Picture a patch of protein surface that asks for two things at once. One part is greasy and aromatic, and wants to be covered by nonpolar side chains. Right beside it sits a cluster of acids, which wants positive charge, and among them an arginine, which wants the opposite. A small binder has to satisfy all of them with one face.

The target was a Knr4/Smi1-like domain-containing protein from Deinococcus, and the binder was a 65-residue miniprotein. None of these proteins was made or tested: the structures were computed, and every effect on binding was a prediction.

Target sequence: MSGIARAWERIEAWYAAQNAADRLLPGATPEQITALEGFLGFALPAELNESLLRHDGSQEGGWPTGTLLGTAGIQSEADTWRDLLGRGMFAGNADHDASEGRDEIRRGWWAHGWIPLDADGAGNGAAIDTTPGPAGRAGQVIDMDHEVGPSGPQHPTLAAYLHAIADRLDAGELVMDAGELTEAPGT
Starting binder, our first parent sequence: MSLKEEAKAELEKYYKNVEVFRKGDLIVVAFRDKKTNAMYMLRIPAEEEELLEPVAEDLIDIAKR

Computed backbone of the complex, before any changes:
Amino acid sequence: MSGIARAWERIEAWYAAQNAADRLLPGATPEQITALEGFLGFALPAELNESLLRHDGSQEGGWPTGTLLGTAGIQSEADTWRDLLGRGMFAGNADHDASEGRDEIRRGWWAHGWIPLDADGAGNGAAIDTTPGPAGRAGQVIDMDHEVGPSGPQHPTLAAYLHAIADRLDAGELVMDAGELTEAPGT
Amino acid sequence: MSLKEEAKAELEKYYKNVEVFRKGDLIVVAFRDKKTNAMYMLRIPAEEEELLEPVAEDLIDIAKR
Repeated sequence: MSGIARAWERIEAWYAAQNAADRLLPGATPEQITALEGFLGFALPAELNESLLRHDGSQEGGWPTGTLLGTAGIQSEADTWRDLLGRGMFAGNADHDASEGRDEIRRGWWAHGWIPLDADGAGNGAAIDTTPGPAGRAGQVIDMDHEVGPSGPQHPTLAAYLHAIADRLDAGELVMDAGELTEAPGT
Repeated sequence: MSLKEEAKAELEKYYKNVEVFRKGDLIVVAFRDKKTNAMYMLRIPAEEEELLEPVAEDLIDIAKR
């Protein structure tokens, strides 16, 4: 059983216990994945392909970070970021300072090789980085913050990201309220 | 001018790097704070394009603080 499948089993168990399994969408079809790859211009990382085939994201507000993006959401989010980059939205932004070629994330506020993973609706979200800096690893999970730009990597793999989500759920950090996850009191 | 062009022109008086454009079924409004460089992005259903005017007014009111 893959690390992706193991992480999803943990997450699914929590959602089922909350009578909220429907907040996790059904798996994407192979055709939906092929269309997303056509848009992105490259094949999905194997972990993301496996994850999307199991769940094509979450309902809006149905994920600890806001929304887990499915194939359509990934394309829409990536399309928007790429469009903003092409319009010069980030021209003049300070890049993070590279130290001795050990930079884990490429300079700039967006790159074509970044795949949006989740979104909070306020301009923040995690992304899978397929074109890391010299010190990074392909498949690492980074954060994009609307005030400071990219940061991380927060996780070395998508499986690690999903296990961290499961850890938050199992720790009781979140409650399901009317179909939306909110922070539990005292967290 | 179009509603998108009007909103962009008004917001540019108070924000920088303002973009207002349609992406699929959504209208994207993206802009940056002139002092902090923070980027903001919001989306409006394309069929509710008339909301651009009250949204821009709210953003301008915020910028005037």

On the target, a helix supplied Glu77, Asp79, Asp83 and Arg87, along with Trp81 and Leu84. Nearby loops added Met89, Phe90, Asn93, Trp109 and His146. The binder met them mostly with three strands. In the starting model, binder Lys23 paired with the target's Asp79 and Asp83, binder Glu19 with Arg87, and binder Arg43 with Glu77. Binder Met39 lay against the target's Trp81 and Met89. All the target residues at this site are numbered above 65, so a number alone tells you which chain you are on.

### Design 1: positions 32 and 41

We began with two replacements on the binder's strands: aspartate in place of Arg32 and glutamate in place of Met41. Predicted binding, this pair against the parent sequence: advantage to the parent sequence, which stayed in place. Arg32 had hydrogen-bonded to the target's Asn93 and to the backbone of Met89, and had lain against Met89 as well. Met41 had only grazed Thr80, Trp81, Leu84 and Gly123. Neither new side chain could be placed reliably, but putting acids beside a largely nonpolar patch probably did not help. The two effects can't be separated.

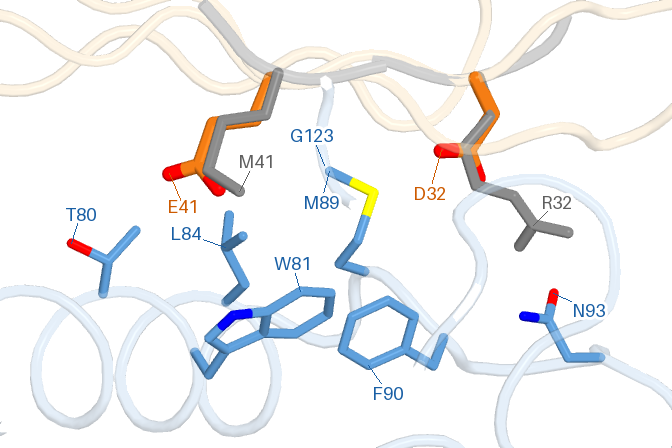
Aspartate in place of Arg32 and glutamate in place of Met41, near the target's Thr80, Trp81, Leu84, Met89, Phe90, Asn93 and Gly123; old side chains are gray, new ones orange and target residues blue. These views use one predicted model apiece and draw its polar contacts as dashes; the text follows the consensus of the predictions, so the two can differ.

### Design 2: position 28

Next came a single replacement on strand 2, serine in place of Val28. Swapped into the parent sequence, it was predicted to impair binding to the target, and it was not kept. Val28 had rested on the target's Thr80. The model gave no dependable position for the serine, so we had only the old contact to reason from. Serine is smaller and more polar than valine, and presumably offered that threonine less nonpolar surface.

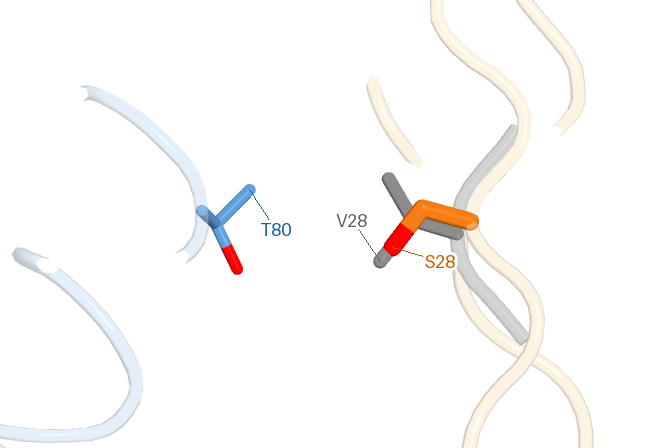
Serine in place of Val28, beside the target's Thr80.

### Design 3: positions 23 and 31

This design carried phenylalanine in place of Lys23, on strand 1, and leucine in place of Phe31, on strand 2. Here is the call for the pair: predicted binding was down, and the parent sequence held. Lys23 had formed salt bridges with the target's Asp79 and Asp83, while Phe31 had merely brushed Met89. The new contacts were unresolved. Phenylalanine carries no charge to offer two acids, which may be why the pair lost, though leucine's share is unknown.

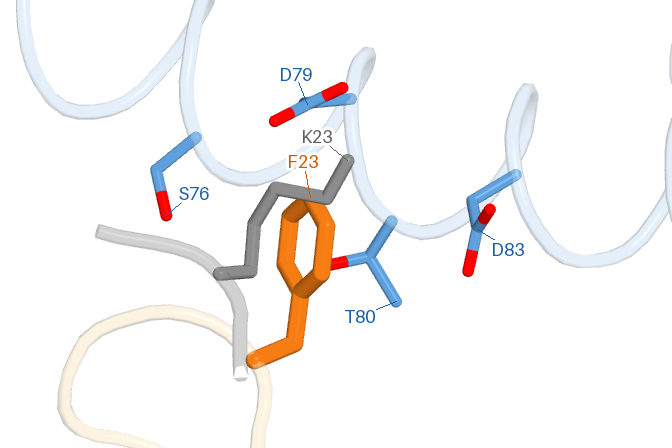
Phenylalanine in place of Lys23, near the target's Ser76, Asp79, Thr80 and Asp83.

### Design 4: position 23 again

Here position 23 was changed by itself, with tyrosine in place of Lys23. Annotation for this replacement: affinity-reducing, by prediction, so the lysine stayed. With only one edit, the result belongs to this position. Tyrosine brings a polar hydroxyl, but not the positive charge that had paired with the target's Asp79 and Asp83. That missing charge is the likeliest reason, although the tyrosine's own contacts could not be read from the model.

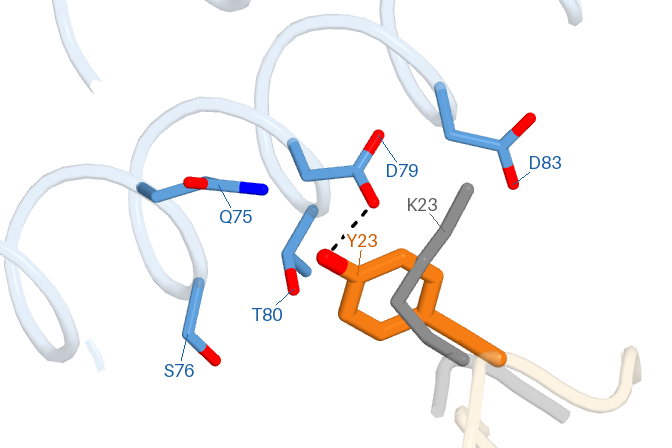
Tyrosine in place of Lys23, near the target's Gln75, Ser76, Asp79, Thr80 and Asp83.

### Design 5: positions 39 and 43

Two replacements on strand 3 followed: arginine in place of Met39 and valine in place of Arg43. When they were applied, contact with the target was expected to weaken, and the parent sequence was retained. Met39 had lain on the target's Trp81 and Met89, with its backbone hydrogen-bonded to His146. Arg43 had held a salt bridge with Glu77. The model left both new side chains uncertain. One plausible reading is that charge arrived where the surface was greasy and left where the surface was acidic.

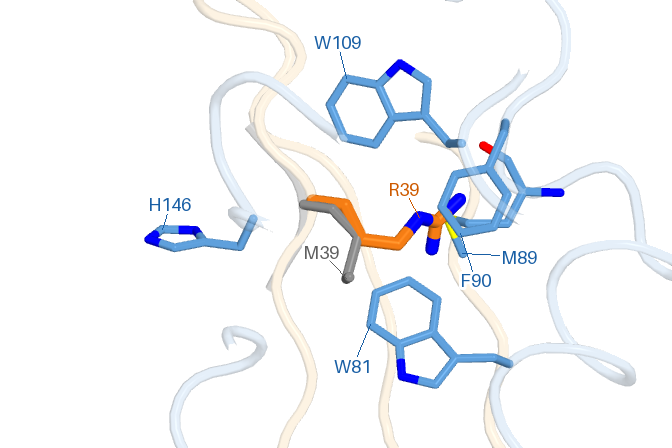
Arginine in place of Met39, near the target's Trp81, Met89, Phe90, Trp109 and His146.

### Design 6: positions 31 and 39

Now methionine in place of Phe31 and phenylalanine in place of Met39. Predicted binding, this pair against the parent sequence: a large advantage to the new design, which became the parent sequence. Met31 still just touched the target's Met89. Phe39 covered much more than its predecessor, reaching Trp81, Leu84, Met89, Phe90 and Trp109, and its backbone kept the hydrogen bonds to His146. An aromatic ring among nonpolar and aromatic neighbors probably accounts for much of the gain, but the two edits were never tested apart.

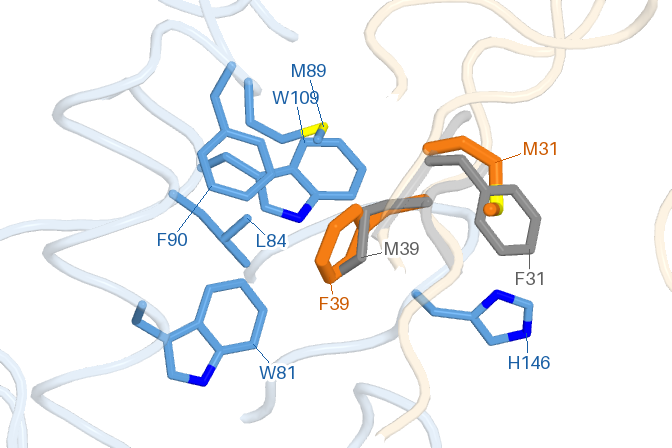
Phenylalanine in place of Met39 and methionine in place of Phe31, near the target's Trp81, Leu84, Met89, Phe90, Trp109 and His146.

### Design 7: positions 17, 21, 23 and 43

Four replacements arrived together: isoleucine in place of Asn17, glutamate in place of Phe21, tyrosine in place of Lys23 and valine in place of Arg43. Swapped into the parent sequence, the set was predicted to impair binding badly, and it was dropped. Asn17 had touched the target's Met89, and Phe21 had covered Asp83, Leu84 and Arg87. Lys23 had paired with Asp79 and Asp83, and Arg43 with Glu77. None of the replacements settled into a trustworthy position. The set removed two positive charges facing acids and added a negative one nearby, which plausibly hurt. No single edit can be blamed.

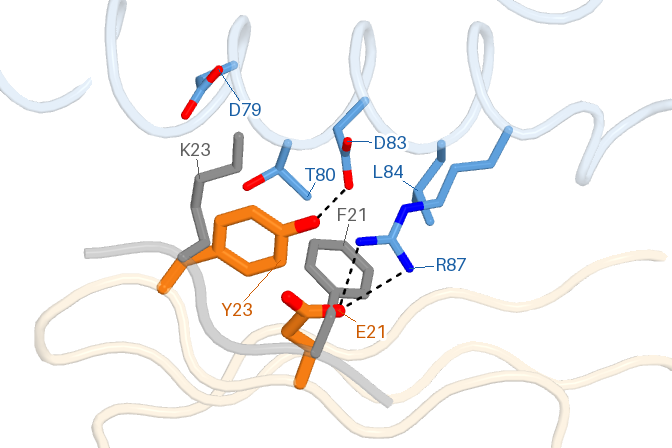
Tyrosine in place of Lys23 and glutamate in place of Phe21, near the target's Asp79, Thr80, Asp83, Leu84 and Arg87.

### Design 8: positions 19 and 30

This design put tyrosine in place of Glu19 and methionine in place of Ala30, on neighboring strands. Here is the call for the pair: predicted binding was sharply down, and neither edit was carried forward. Glu19 had formed a salt bridge with the target's Arg87 and also touched Met89. Ala30 had sat against Leu84. The new arrangement was too uncertain to interpret. Tyrosine cannot supply the negative charge that Arg87 had been given, a likely part of the loss. Whether the larger side chain at 30 also hurt was left open.

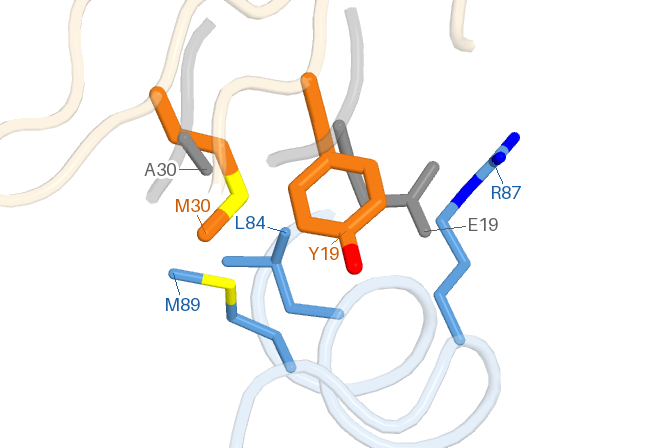
Tyrosine in place of Glu19 and methionine in place of Ala30, near the target's Leu84, Arg87 and Met89.

### Design 9: positions 19 and 23

Both replacements here preserved charge: aspartate in place of Glu19 and arginine in place of Lys23. Annotation for the pair: strongly affinity-reducing, by prediction, and the parent sequence remained. Arg23 reproduced the lysine's contacts with the target's Asp79 and Asp83. Asp19 kept the salt bridge with Arg87 but lost the packing against Arg87 and Met89, perhaps because its side chain is shorter. That is a modest change for so large a predicted drop, and the contacts don't fully explain it.

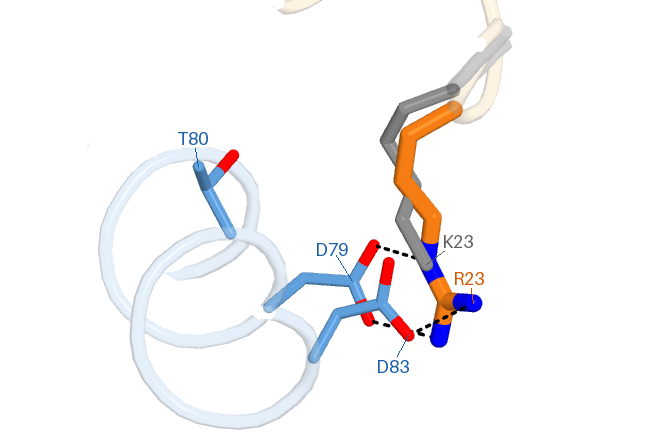
Arginine in place of Lys23, near the target's Asp79, Thr80 and Asp83.

### Design 10: position 32

We returned to position 32 with one replacement, methionine in place of Arg32. When it was applied, contact with the target was expected to strengthen, and the design became the parent sequence. The arginine's hydrogen bonds to Asn93 and to the backbone of Met89 were gone. In exchange, Met32 packed against the target's Met89, Phe90 and Asn93. Elsewhere, binder Asn37 now touched Asn93 and binder Phe39 reached Gly123. The likely lesson is that a nonpolar side chain suited this greasy stretch better than a charged one, even at the price of hydrogen bonds.

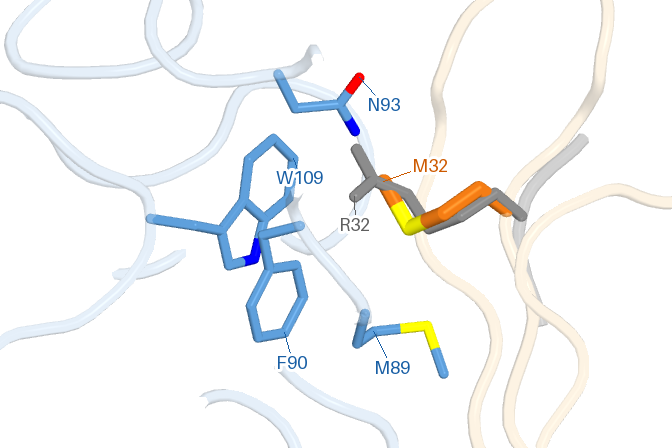
Methionine in place of Arg32, near the target's Met89, Phe90, Asn93 and Trp109.

### Design 11: position 39

A single replacement tested the center of strand 3, lysine in place of Phe39. Predicted binding, lysine against the parent sequence: a large advantage to the parent sequence. Lys39 still lay along the target's Trp81, Phe90, Trp109 and His146, and its backbone still bonded to His146. Its side chain even gained a hydrogen bond to the backbone of Gly123. But it lost Leu84 and Met89. There were small shifts elsewhere, including new hydrogen bonds from binder Lys16 and Asn17. These did not rescue the design, probably because a charged chain is a poor substitute for an aromatic ring in this pocket of nonpolar neighbors.

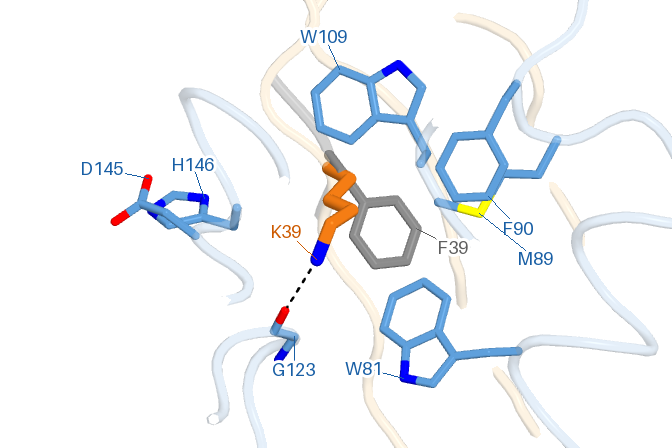
Lysine in place of Phe39, near the target's Trp81, Met89, Phe90, Trp109, Gly123, Asp145 and His146.

### Design 12: position 17

Then one replacement in the loop before strand 1, valine in place of Asn17. Swapped into the parent sequence, it was predicted to impair binding severely, so the asparagine stayed. Asn17 had used its side chain to hydrogen-bond to the backbone of the target's Met89. Valine kept the packing on Met89 but has no polar group to make that bond, the most likely cause of the drop. Binder Met41 also lost its contact with Ala122.

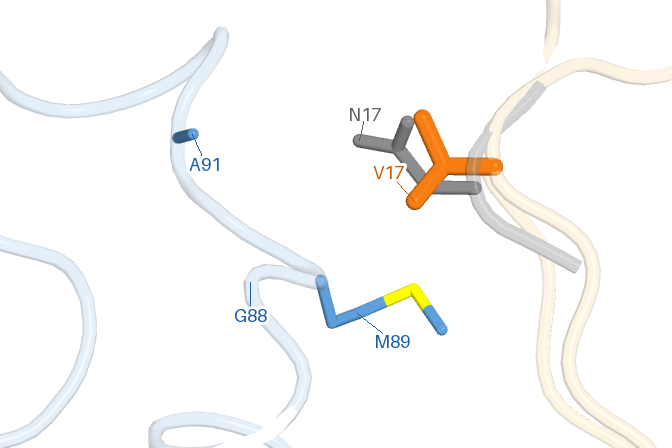
Valine in place of Asn17, near the target's Gly88, Met89 and Ala91.

### Design 13: positions 22, 33, 42 and 43

Four replacements again: glutamate in place of Arg22, histidine in place of Asp33, valine in place of Leu42 and lysine in place of Arg43. Here is the call for the set: predicted binding was up, and all four were carried forward in the new parent sequence. The contacts do not say why. Positions 22, 33 and 42 had no lasting contact with the target before or after. Lys43 kept the salt bridge with the target's Glu77 but gave up a hydrogen bond to the backbone of Gly121. The gain belongs to the set, and its source is unknown.

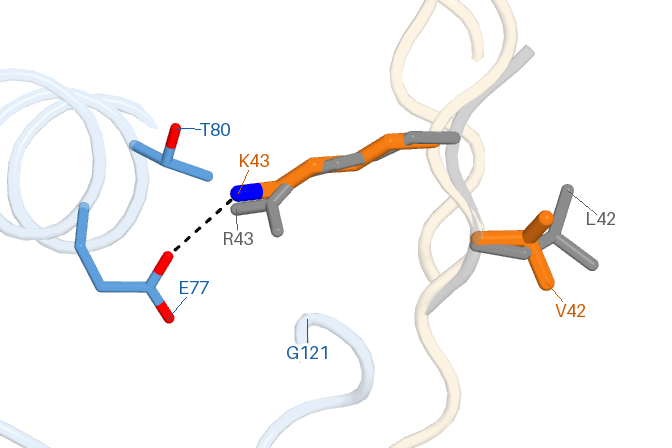
Lysine in place of Arg43 and valine in place of Leu42, near the target's Glu77, Thr80 and Gly121.

### Design 14: positions 37, 39, 43 and 64

This set held glycine in place of Asn37, leucine in place of Phe39, glutamine in place of Lys43 and arginine in place of Lys64. Annotation for the set: affinity-reducing, by prediction, and the parent sequence was unchanged. Leu39 kept the target's Trp81, Met89, Phe90 and Trp109 but lost Leu84 and Gly123. Gly37 made only loose contacts. Gln43 swapped the salt bridge with Glu77 for a hydrogen bond to the backbone of Gly121, and binder Lys23 lost its hold on Asp83. Position 64 touched nothing. Less nonpolar surface and less charge pairing probably both mattered, in unknown proportion.

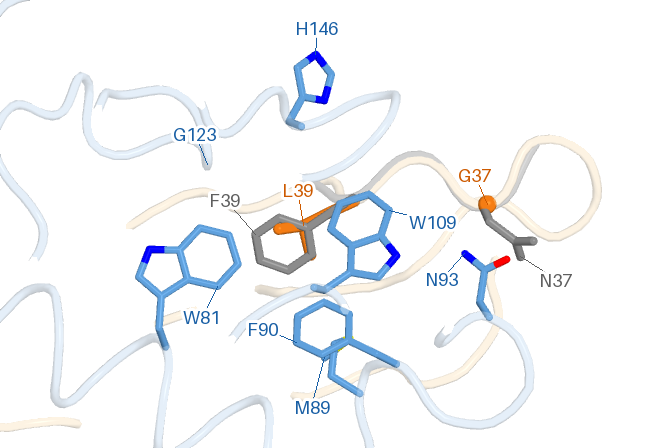
Leucine in place of Phe39 and glycine in place of Asn37, near the target's Trp81, Met89, Phe90, Asn93, Trp109, Gly123 and His146.

### Design 15: positions 17, 31, 32 and 38

Next, aspartate in place of Asn17, threonine in place of Met31, isoleucine in place of Met32 and asparagine in place of Ala38. When these were applied, contact with the target was expected to weaken greatly, and none was kept. Asp17 still touched Met89 but lost the hydrogen bond to its backbone. Ile32 also held Met89 but let go of the target's Phe90 and Trp109. Positions 31 and 38 kept much the same contacts as before. The losses at 17 and 32 are the likelier culprits, though the set can't be divided.

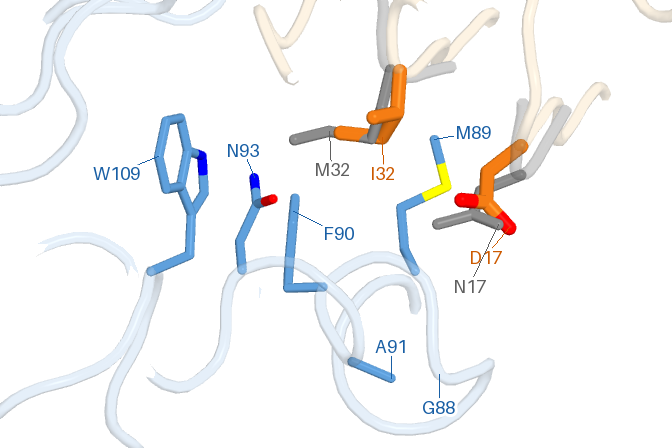
Isoleucine in place of Met32 and aspartate in place of Asn17, near the target's Gly88, Met89, Phe90, Ala91, Asn93 and Trp109.

### Design 16: positions 17 and 30

Two replacements followed, arginine in place of Asn17 and proline in place of Ala30. Predicted binding, this pair against the parent sequence: a large advantage to the parent sequence. Yet both new residues gained contact. Arg17 hydrogen-bonded to the backbones of the target's Met89 and Ala91, and Pro30 packed on Leu84 and Met89. Meanwhile binder Glu19 lost its packing on Arg87 and Met89, and binder Met32 its contact with Trp109. Those losses may have contributed, but the contacts alone do not settle the matter.

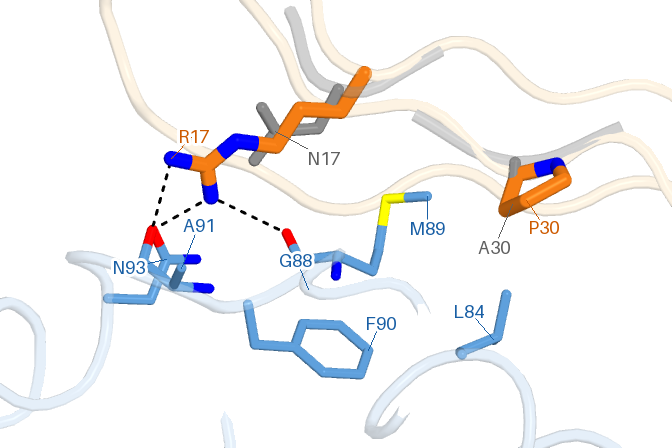
Arginine in place of Asn17 and proline in place of Ala30, near the target's Leu84, Gly88, Met89, Phe90, Ala91 and Asn93.

### Design 17: position 30

Position 30 was then changed alone, with tyrosine in place of Ala30. Swapped into the parent sequence, it was predicted to impair binding strongly, and the alanine stayed. The tyrosine itself looked busy: it packed on the target's Thr80, Leu84, Arg87 and Met89 and hydrogen-bonded to Asp83. But binder Glu19 lost packing on Arg87, Phe21 lost Asp83 and Met32 lost Trp109. Perhaps so large a side chain crowded out its neighbors' contacts.

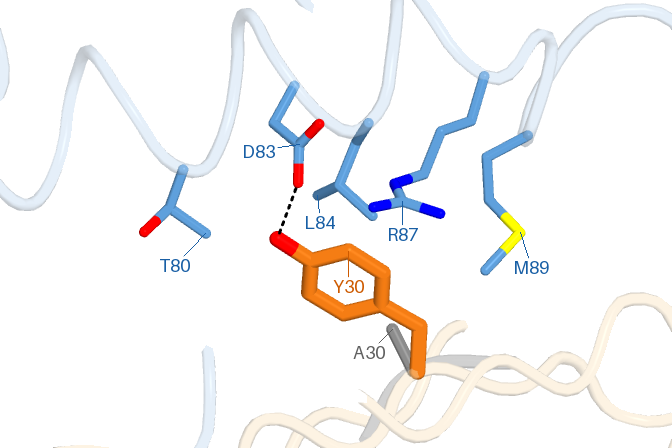
Tyrosine in place of Ala30, near the target's Thr80, Asp83, Leu84, Arg87 and Met89.

### Where the sequence ended up

The best design overall was the thirteenth, predicted to bind far better than the starting binder. It differed from the start at positions 22, 31, 32, 33, 39, 42 and 43.

Final binder sequence: MSLKEEAKAELEKYYKNVEVFEKGDLIVVAMMHKKTNAFYMVKIPAEEEELLEPVAEDLIDIAKR

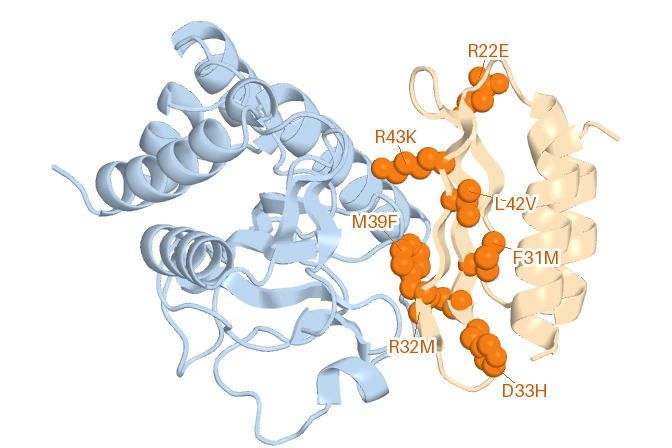
The whole final complex, with the target in pale blue, the binder in pale orange, and the side chains that differ from the start as orange spheres.

### What this target wants from a binder

The predictions favored a large aromatic side chain at position 39, set among the target's Trp81, Leu84, Met89, Phe90 and Trp109. Lysine there was clearly worse on its own; arginine and leucine appeared only in losing combinations. Position 32 favored methionine, which beat arginine directly.

Around that nonpolar center, charge had to match. Position 23 favored lysine facing Asp79 and Asp83: tyrosine alone lost, while arginine was never judged by itself. Position 19 favored glutamate opposite Arg87, and position 43 a positive charge opposite Glu77, though both rest on combined edits.

Position 17 favored asparagine, which bonded to the backbone of Met89. Valine alone failed, and isoleucine, aspartate and arginine failed in company. Position 28 favored valine over serine. Position 30 favored small alanine, since tyrosine lost despite its many contacts.

What to avoid, then, is charge at the nonpolar center, lost charge beside the acids, and bulk at position 30. A new contact is worth having only if its neighbors keep theirs.